# A nanobody against a bacterial nucleotidyltransferase domain

The target is a bacterial nucleotidyltransferase domain-containing protein, possibly just one domain of it: MPTALEMKPEEWRKFKPGRKVATRAAQSKYLKKRRAKGLELAKKASLLLRQRYGAKRVVLFGSLARTKTFSSWSDIDLAAWGIAPDKFFSAVAAVTGLSPDFRIDLVEPDTCREAMKDSIQKHGIEI

The starting binder is a 113-residue nanobody: QVQLQESGGGLVQAGGSLRLSCAASGNTDRINYMGWYRQAPGKEREFVAAIFWNGIISYADSVKGRFTISRDNAKNTVYLQMNSLKPEDTAVYYCASNSLYYWGQGTQVTVSS

In silico complex, binder last:
Amino acid sequence: MPTALEMKPEEWRKFKPGRKVATRAAQSKYLKKRRAKGLELAKKASLLLRQRYGAKRVVLFGSLARTKTFSSWSDIDLAAWGIAPDKFFSAVAAVTGLSPDFRIDLVEPDTCREAMKDSIQKHGIEI
Amino acid sequence: QVQLQESGGGLVQAGGSLRLSCAASGNTDRINYMGWYRQAPGKEREFVAAIFWNGIISYADSVKGRFTISRDNAKNTVYLQMNSLKPEDTAVYYCASNSLYYWGQGTQVTVSS
């Protein structure tokens, strides 16, 4: 997949109707496809967490849950309830191994900081 | 971002002890847990021990009773006290935080017979 490294500096220059519209459309389509793939992977991770690690509830949060902040470098941020503490880090390893294309950050919501709890509550999507 | 720096590895005879340290720097208010993983030659990386922000601790079965994880909140530093070391504990030990996203460079622990 193309990366920011493959974009030349002049592609950031002033808006030109024909060229800028085509470049924005291509970037928008790329990010839309990447977001869809990220959501698909998040659902796969949720199923894995429920079936193998005892998760009772899984919530997607962070930039993938908030389309305005999503970028090609965004993590998949998941919170999961019900995983026993002695199985949690095995669950981390399992979801991290699902894809080389996305980094998956798994959070234990009962032990995380208040700012993260607030983000999960305000912007989280049950999956 | 968060940066992690391990130290304290080395060569030790079986039955001996080592203490590993992991110092976190950068945007550390995002750290909800820190822990240790290890990787022996030709093997997959495996979980060793971790400590959550609220003080809850988890150990792998293979190290329970021999290893102790602790944290110094003032220094954003996690320690792994490794006692009764065995040759099978030989590995590169990695400090990690937040779902393996933040990793250190690793520190070698070698336990000789």

Numbering runs sequentially along each chain, without an antibody numbering scheme. All structures and binding effects here are model predictions, and experiments might show otherwise.

The starting design sets Tyr33 of CDR1, framework Phe47, and Ala50, Phe52 and Ser58 of CDR2 around the target's helical Phe89. Tyr33 and Phe52 also meet its neighbor Phe88. In CDR3, Ser99 hydrogen-bonds to the target's strand at Asp105 and Leu106, Leu100 rests on its Val92 and Thr96, and Tyr101 lies against its Arg103. The CDR1 backbone, Trp53 and Asn54 hold a target loop containing Thr111 and Arg113.

Each trial mutates the best design so far, called the parent, and is compared with it. Mutations are always in the binder.

## CDR1 and the target's helix

Problem, trial 1: What does Asp29→Gln/Tyr33→Leu/Phe52→Leu/Leu100→Ser do across the three CDRs?

Solution: It brings a large predicted loss, and the binder cannot be placed reliably. The aromatic rings facing the target's Phe88 and Phe89 go, as does the leucine against its Val92. Thinning so much hydrophobic contact may be responsible, though no single mutation can be blamed.

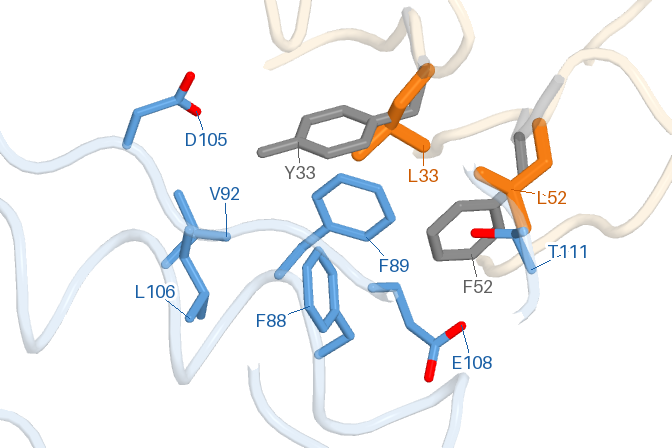
Tyr33→Leu/Phe52→Leu, laid onto the parent's pose near target Phe88 and Phe89, with old side chains gray, new ones orange and target residues blue. Dashes in these pictures mark polar contacts in a single prediction; only those that persist from model to model count as bonds in the text.

Problem, trial 2: How does Arg30→Tyr/Tyr33→Asn/Tyr102→Phe fare?

Solution: The predicted effect is strongly negative, again without a dependable pose. Arg30 only grazes the target and Tyr102 makes no lasting contact, whereas Tyr33 covers the target's Phe88 and Phe89 and hydrogen-bonds to its Leu106 backbone. That makes position 33 the natural suspect in this combination.

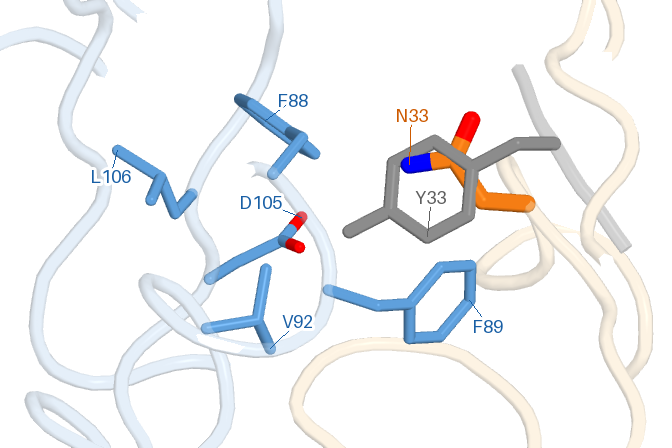
Tyr33→Asn beside target Phe88, Phe89 and Leu106.

Problem, trial 3: What about Arg30→Tyr/Ile57→Ala/Ser58→Ala/Tyr102→Phe?

Solution: This is a predicted gain, and it becomes the parent. Tyr30 settles against the target's Met116, a plausible partner for a ring. Ala58 gives up serine's hydrogen bond to the target's Pro85 backbone but still touches Phe89, while positions 57 and 102 stay out of contact. The pose shifts, and binder Asn98 forms a backbone hydrogen bond with target Leu106. The credit belongs to the set.

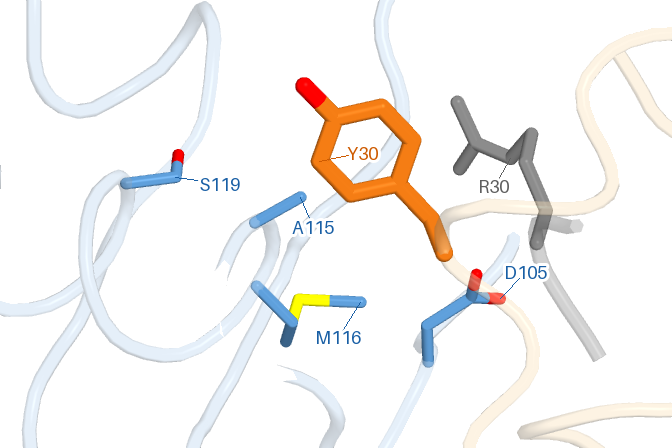
Arg30→Tyr near target Asp105 and Met116.

## CDR2, CDR3 and the aromatic patch

Problem, trial 4: Where does Thr28→Pro/Phe52→Leu/Ser99→Gly lead?

Solution: It leads to a predicted loss. Pro28 retains the backbone hydrogen bond to target Arg113. Leu52 still meets the target's Phe88 and Phe89 but no longer reaches Glu108 or Thr111. Gly99, lacking a hydroxyl, gives up hydrogen bonds to target Arg103 and Asp105, and its backbone bonds to Thr96 in a shifted pose.

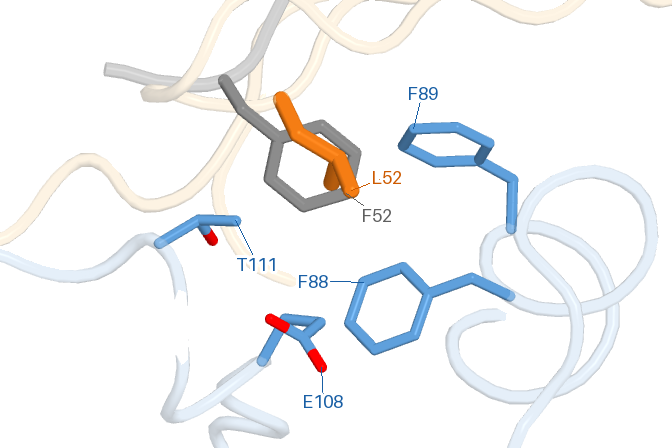
Phe52→Leu among target Phe88, Phe89, Glu108 and Thr111.

Problem, trial 5: How does the design respond to Ala50→Val/Phe52→Tyr/Tyr101→Arg?

Solution: The predicted loss is large, and no trustworthy pose emerges. Valine and tyrosine add bulk beside the target's Phe89, and arginine puts a positive charge where Tyr101 lies against the target's Arg103. Crowding and repulsion are both possible, but neither is demonstrated.

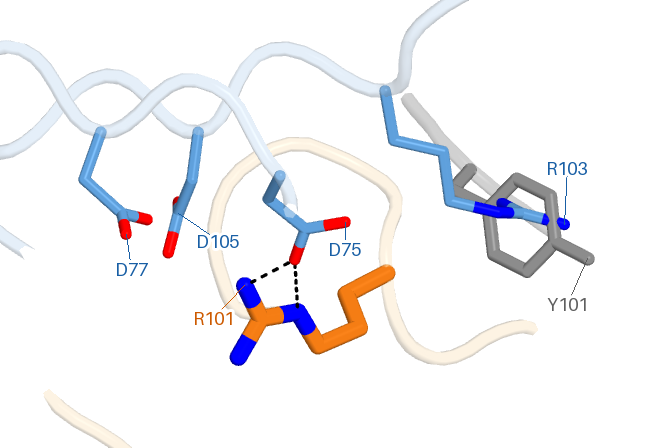
Tyr101→Arg near target Asp75, Arg103 and Asp105.

Problem, trial 6: What follows from Tyr33→Phe/Ala50→Ser/Asn98→Gln?

Solution: The predicted effect is negative. Phe33 stays against the target's Phe88 and Phe89 but has no hydroxyl to offer the Leu106 backbone, and polar Ser50 leaves Phe89. In the shifted pose, the longer Gln98 only brushes the target, losing asparagine's backbone bond to Leu106 and its contact with Asp105 and Val107. A looser hold on the strand may contribute.

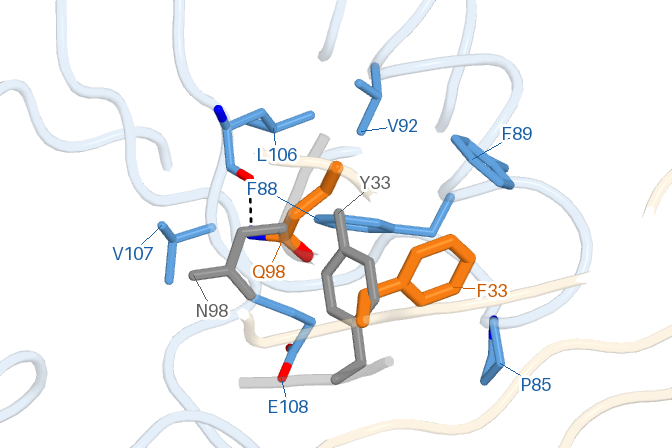
Tyr33→Phe/Asn98→Gln near target Phe88, Phe89, Leu106 and Val107.

Problem, trial 7: What happens with Ile31→Trp/Trp53→Tyr/Asn54→Gln/Tyr101→Glu?

Solution: A large predicted loss results, with the binder's position left uncertain. Residues 31, 53 and 54 all change size beside the target's Thr111–Arg113 loop, which could spoil the fit there. Glutamate might be expected to suit the target's Arg103, but any such benefit does not rescue the set.

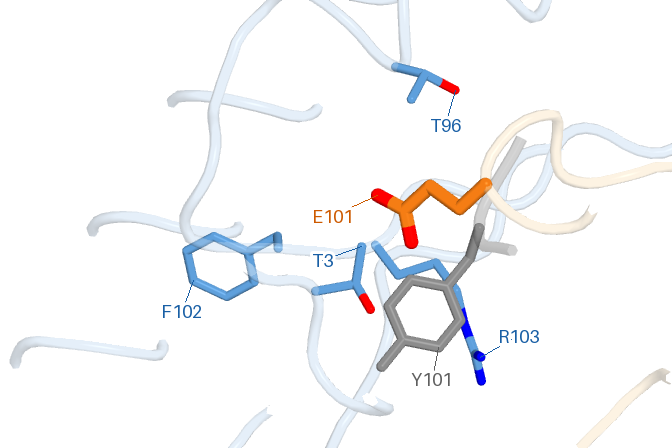
Tyr101→Glu near target Thr96 and Arg103.

Problem, trial 8: How does Phe52→Leu/Asn98→Tyr compare with the parent?

Solution: It is a predicted loss. Leu52 keeps the target's Phe88, Phe89 and Glu108 but misses Thr111. Bulky Tyr98 skims target Asp105 and loses the backbone bond to Leu106. Binder Asn32 also lets go of target Glu108 and Thr111, so the cost may extend beyond the mutated sites.

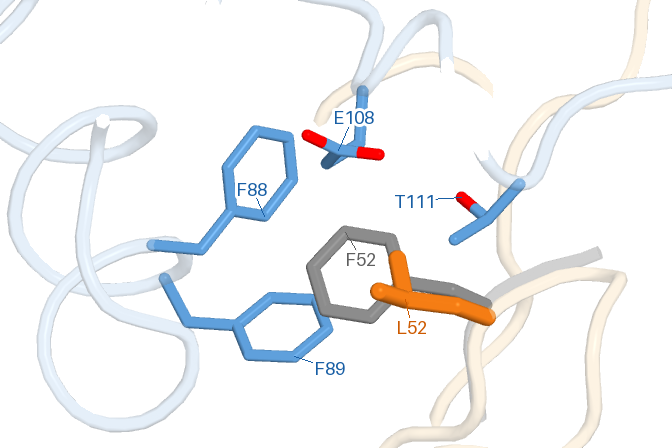
Phe52→Leu near target Phe88, Phe89, Glu108 and Thr111, with the parent laid onto the variant's pose.

Problem, trial 9: What is the effect of Tyr33→Phe/Ala50→Tyr?

Solution: The predicted effect is negative. Phe33 adds contact with target Val92 but loses the Leu106 hydrogen bond. Tyr50 lies against target Phe89 and bonds to the Pro85 backbone, while binder Phe52 loses Phe89. The rings may be competing for one surface, although the contacts do not clearly explain the result.

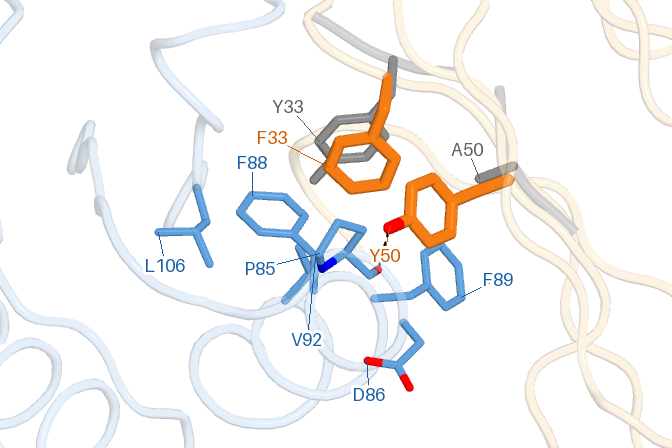
Tyr33→Phe/Ala50→Tyr around target Pro85, Phe88, Phe89 and Val92.

Problem, trial 10: What does Phe52→Tyr/Tyr101→Lys produce?

Solution: It produces a predicted loss. Lys101 trades contact with target Arg103 for a salt bridge to Asp75, and Tyr52 keeps the target's Phe89 and Thr111 but loses Phe88 and Glu108. The pose shifts, and binder Tyr30 leaves target Met116. An attractive new charge pair does not guarantee a better interface.

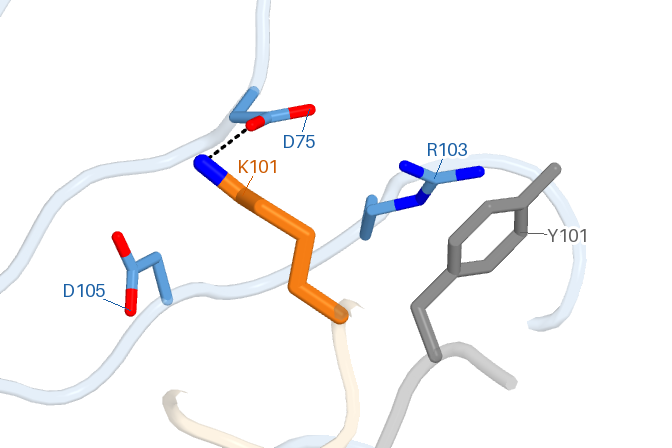
Tyr101→Lys near target Asp75, Arg103 and Asp105.

## The target's strand and adjoining loop

Problem, trial 11: How does Tyr33→Leu/Trp53→Leu/Asn98→Ser turn out?

Solution: The predicted effect is strongly negative, and the binder finds no convincing placement. Smaller side chains replace those facing the target's Phe88 and Phe89, its Arg113, and its Asp105 and Val107. Several supports may weaken together, so their separate costs are unknown.

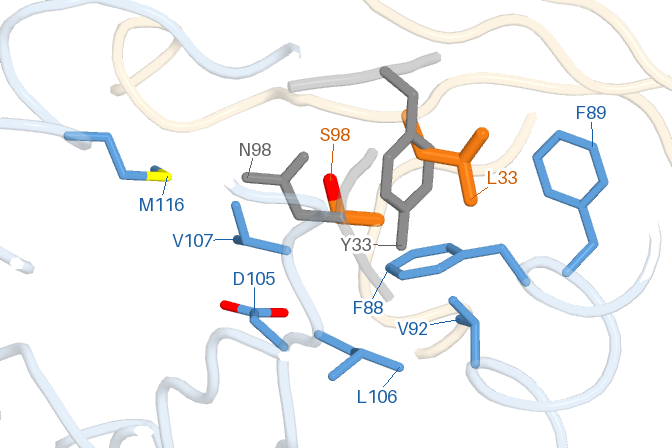
Tyr33→Leu/Asn98→Ser near target Phe88, Phe89, Asp105 and Val107.

Problem, trial 12: What comes of Asn32→Gln/Asn98→Asp/Ser99→Ile?

Solution: This is a large predicted loss, with no reliable pose to inspect. In the parent, Asn32 hydrogen-bonds to target Glu108 and Thr111, while Asn98 and Ser99 both touch Asp105. Asp98 would bring like charges together, and Ile99 lacks serine's hydroxyl, but these explanations remain guesses.

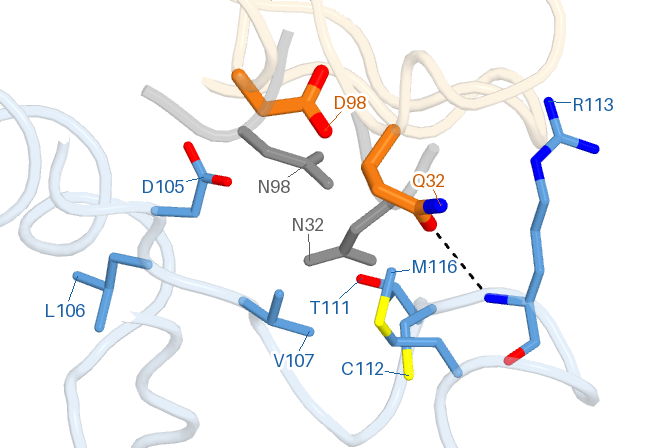
Asn32→Gln/Asn98→Asp along target Asp105, Leu106, Val107 and Thr111.

Problem, trial 13: What about Asp29→Ser/Tyr33→Ile, both in CDR1?

Solution: The predicted effect is neutral, so the parent stays. Ser29 loses the backbone bond to target Arg113. Ile33 keeps the target's Phe88 and Phe89 without bonding to Leu106. As the pose shifts, binder Tyr37 reaches target Phe89 and binder Phe52 reaches Pro85, perhaps compensating. Position 33 evidently need not be aromatic.

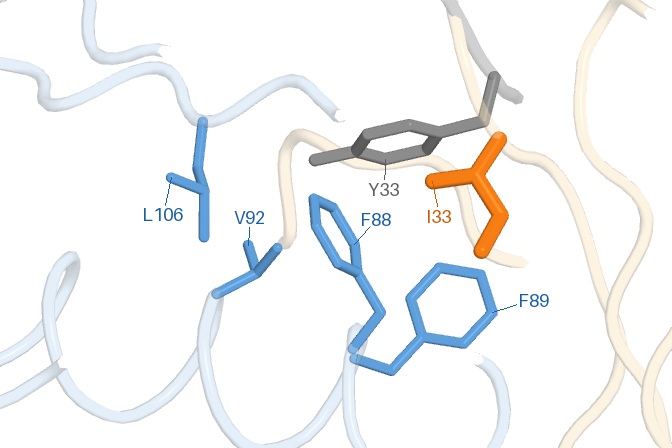
Tyr33→Ile beside target Phe88, Phe89 and Leu106.

Problem, trial 14: What does Ile31→Asn/Ser99→Phe do?

Solution: It gives neither a predicted gain nor a loss, and is not carried forward. Polar Asn31 hydrogen-bonds to target Arg113, which isoleucine merely grazes. Phe99 still touches target Asp105 but gives up the hydrogen bonds to it and Arg103. These changes may offset each other.

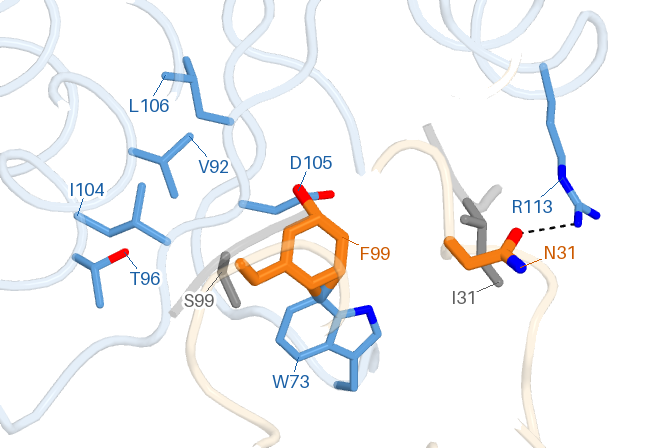
Ile31→Asn/Ser99→Phe near target Asp105 and Arg113.

## CDR1 and the rim of the site

Problem, trial 15: How does the parent respond to Tyr30→Phe/Tyr33→Asn?

Solution: The predicted effect is positive, making this the new parent. Phe30 leaves target Met116, and Asn33 keeps only Phe89, so the mutated residues' own contacts do not explain it. CDR1 may simply sit better: binder Ile31 and Asn32 now hydrogen-bond to target Arg113, and Asn32 releases Val107 and Glu108. Asn33 also appears in trial 2's large predicted loss, so its effect seems to depend on the surrounding sequence.

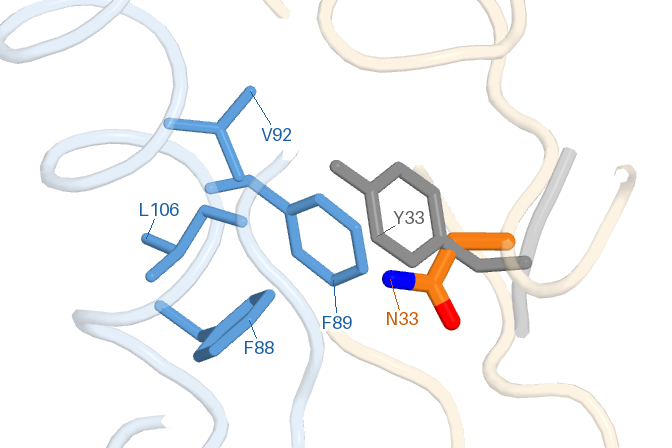
Tyr33→Asn beside target Phe88, Phe89, Val92 and Leu106.

Problem, trial 16: What follows from Asp29→Trp/Asn54→Gln/Tyr101→Leu?

Solution: A large predicted loss follows. Trp29 preserves the backbone bond to target Arg113, but Gln54 loses the one to Thr111 while still touching that residue. Leu101 moves to the target's Ser74 and Asp105, abandoning Thr96, Arg103 and a hydrogen bond to the Ile104 backbone. That polar spot may suit leucine poorly.

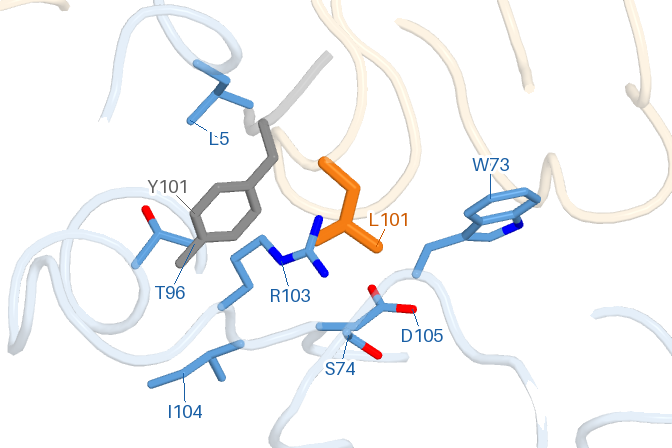
Tyr101→Leu among target Ser74, Thr96, Arg103, Ile104 and Asp105.

Problem, trial 17: Where does Asn32→Ser/Asn33→Met/Ile51→Phe leave the design?

Solution: The predicted effect is strongly negative. Shorter Ser32 keeps target Cys112 but loses Met116 and the hydrogen bond to Arg113. Met33 reaches both Phe88 and Phe89 of the target, while Phe51 makes no lasting contact, and the pose shifts. Extra hydrophobic contact at position 33 apparently cannot offset the other changes.

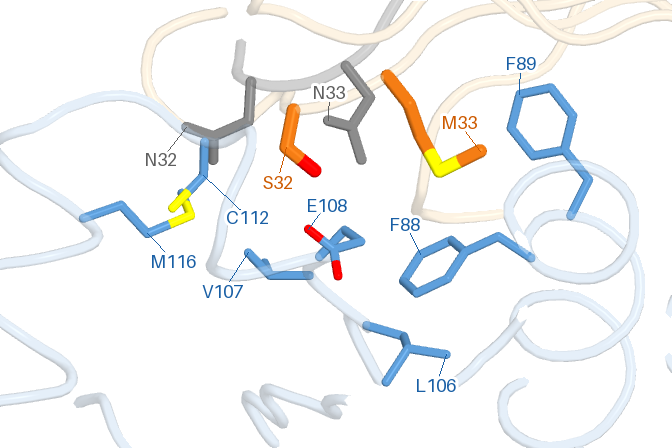
Asn32→Ser/Asn33→Met near target Phe88, Phe89, Cys112 and Met116.

## CDR2 and position 101

Problem, trial 18: How does Ala50→Tyr/Phe52→Tyr/Tyr101→Arg fare?

Solution: The predicted loss is large, and the pose is unresolved. Tyr52 adds a hydroxyl to a ring fitted among the target's Pro85, Phe88, Phe89, Glu108 and Thr111, and Arg101 again brings positive charge toward target Arg103. Trial 5 shares both mutations and the outcome, casting suspicion on that pair.

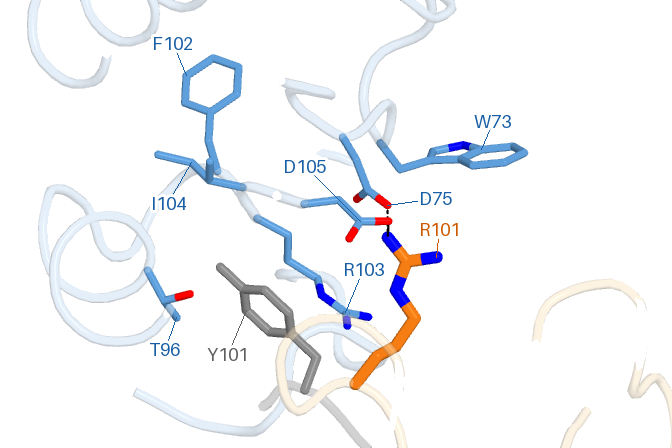
Tyr101→Arg near target Thr96, Arg103 and Ile104.

Problem, trial 19: What is the effect of Ala50→Tyr/Asn54→Ile/Tyr101→Gln?

Solution: It is a predicted gain, and all three mutations are kept. Tyr50 meets target Phe88, while binder residues 33, 52 and 58 release Phe89. Ile54 preserves the contact and backbone bond with target Thr111, and binder Trp53 adds its own backbone bond there. Uncharged Gln101 lies against the target's Trp73 and Arg103. Unlike in trial 9, Tyr50 has a small neighbor at position 33, which may give it room, but no mutation is isolated.

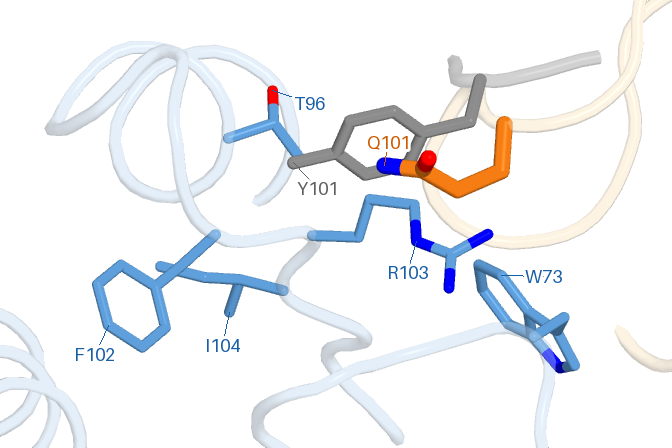
Tyr101→Gln beside target Trp73 and Arg103.

## What this target wants

The best design overall combines trials 3, 15 and 19: QVQLQESGGGLVQAGGSLRLSCAASGNTDFINNMGWYRQAPGKEREFVAYIFWIGIAAYADSVKGRFTISRDNAKNTVYLQMNSLKPEDTAVYYCASNSLQFWGQGTQVTVSS

It shows a large predicted gain over the start, although its modelled interface is only moderately confident.

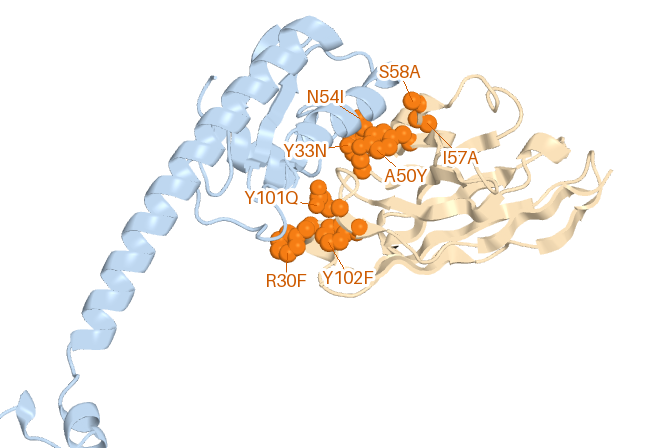
The final complex, with the target pale blue, the binder pale orange and side chains that differ from the start as orange spheres.

The predictions favor aromatic cover for the target's helix, with binder Phe47 on Phe89, Tyr50 on Phe88, and Phe52 spanning Pro85, Phe88, Glu108 and Thr111. Binder Ile56 and Leu100 add hydrophobic contact at target Pro85 and Val92. Position 33 can be small and polar in the right setting.

At the target's Thr111–Arg113 loop, they favor backbone hydrogen bonds: from binder residues 28, 29 and 31 to Arg113, and from Trp53 and Ile54 to Thr111. Binder Asn32 fits against the target's Cys112 and Met116.

Along the target's strand, the favored design uses Ser99 to hydrogen-bond to Asp105 and Leu106, though a variant with phenylalanine there comes out level. Binder Phe30, Asn98, Gln101 and Phe102 gather around target Trp73, with the neutral, polar Gln101 also meeting Arg103.

The predictions argue against replacing binder Phe52, Trp53, Asn32 or Asn98, against glutamine at 54, and against a charge or leucine at 101. Every variant making such a change is a predicted loss, but each carries other mutations too, so these are patterns across combinations and remain to be tested singly.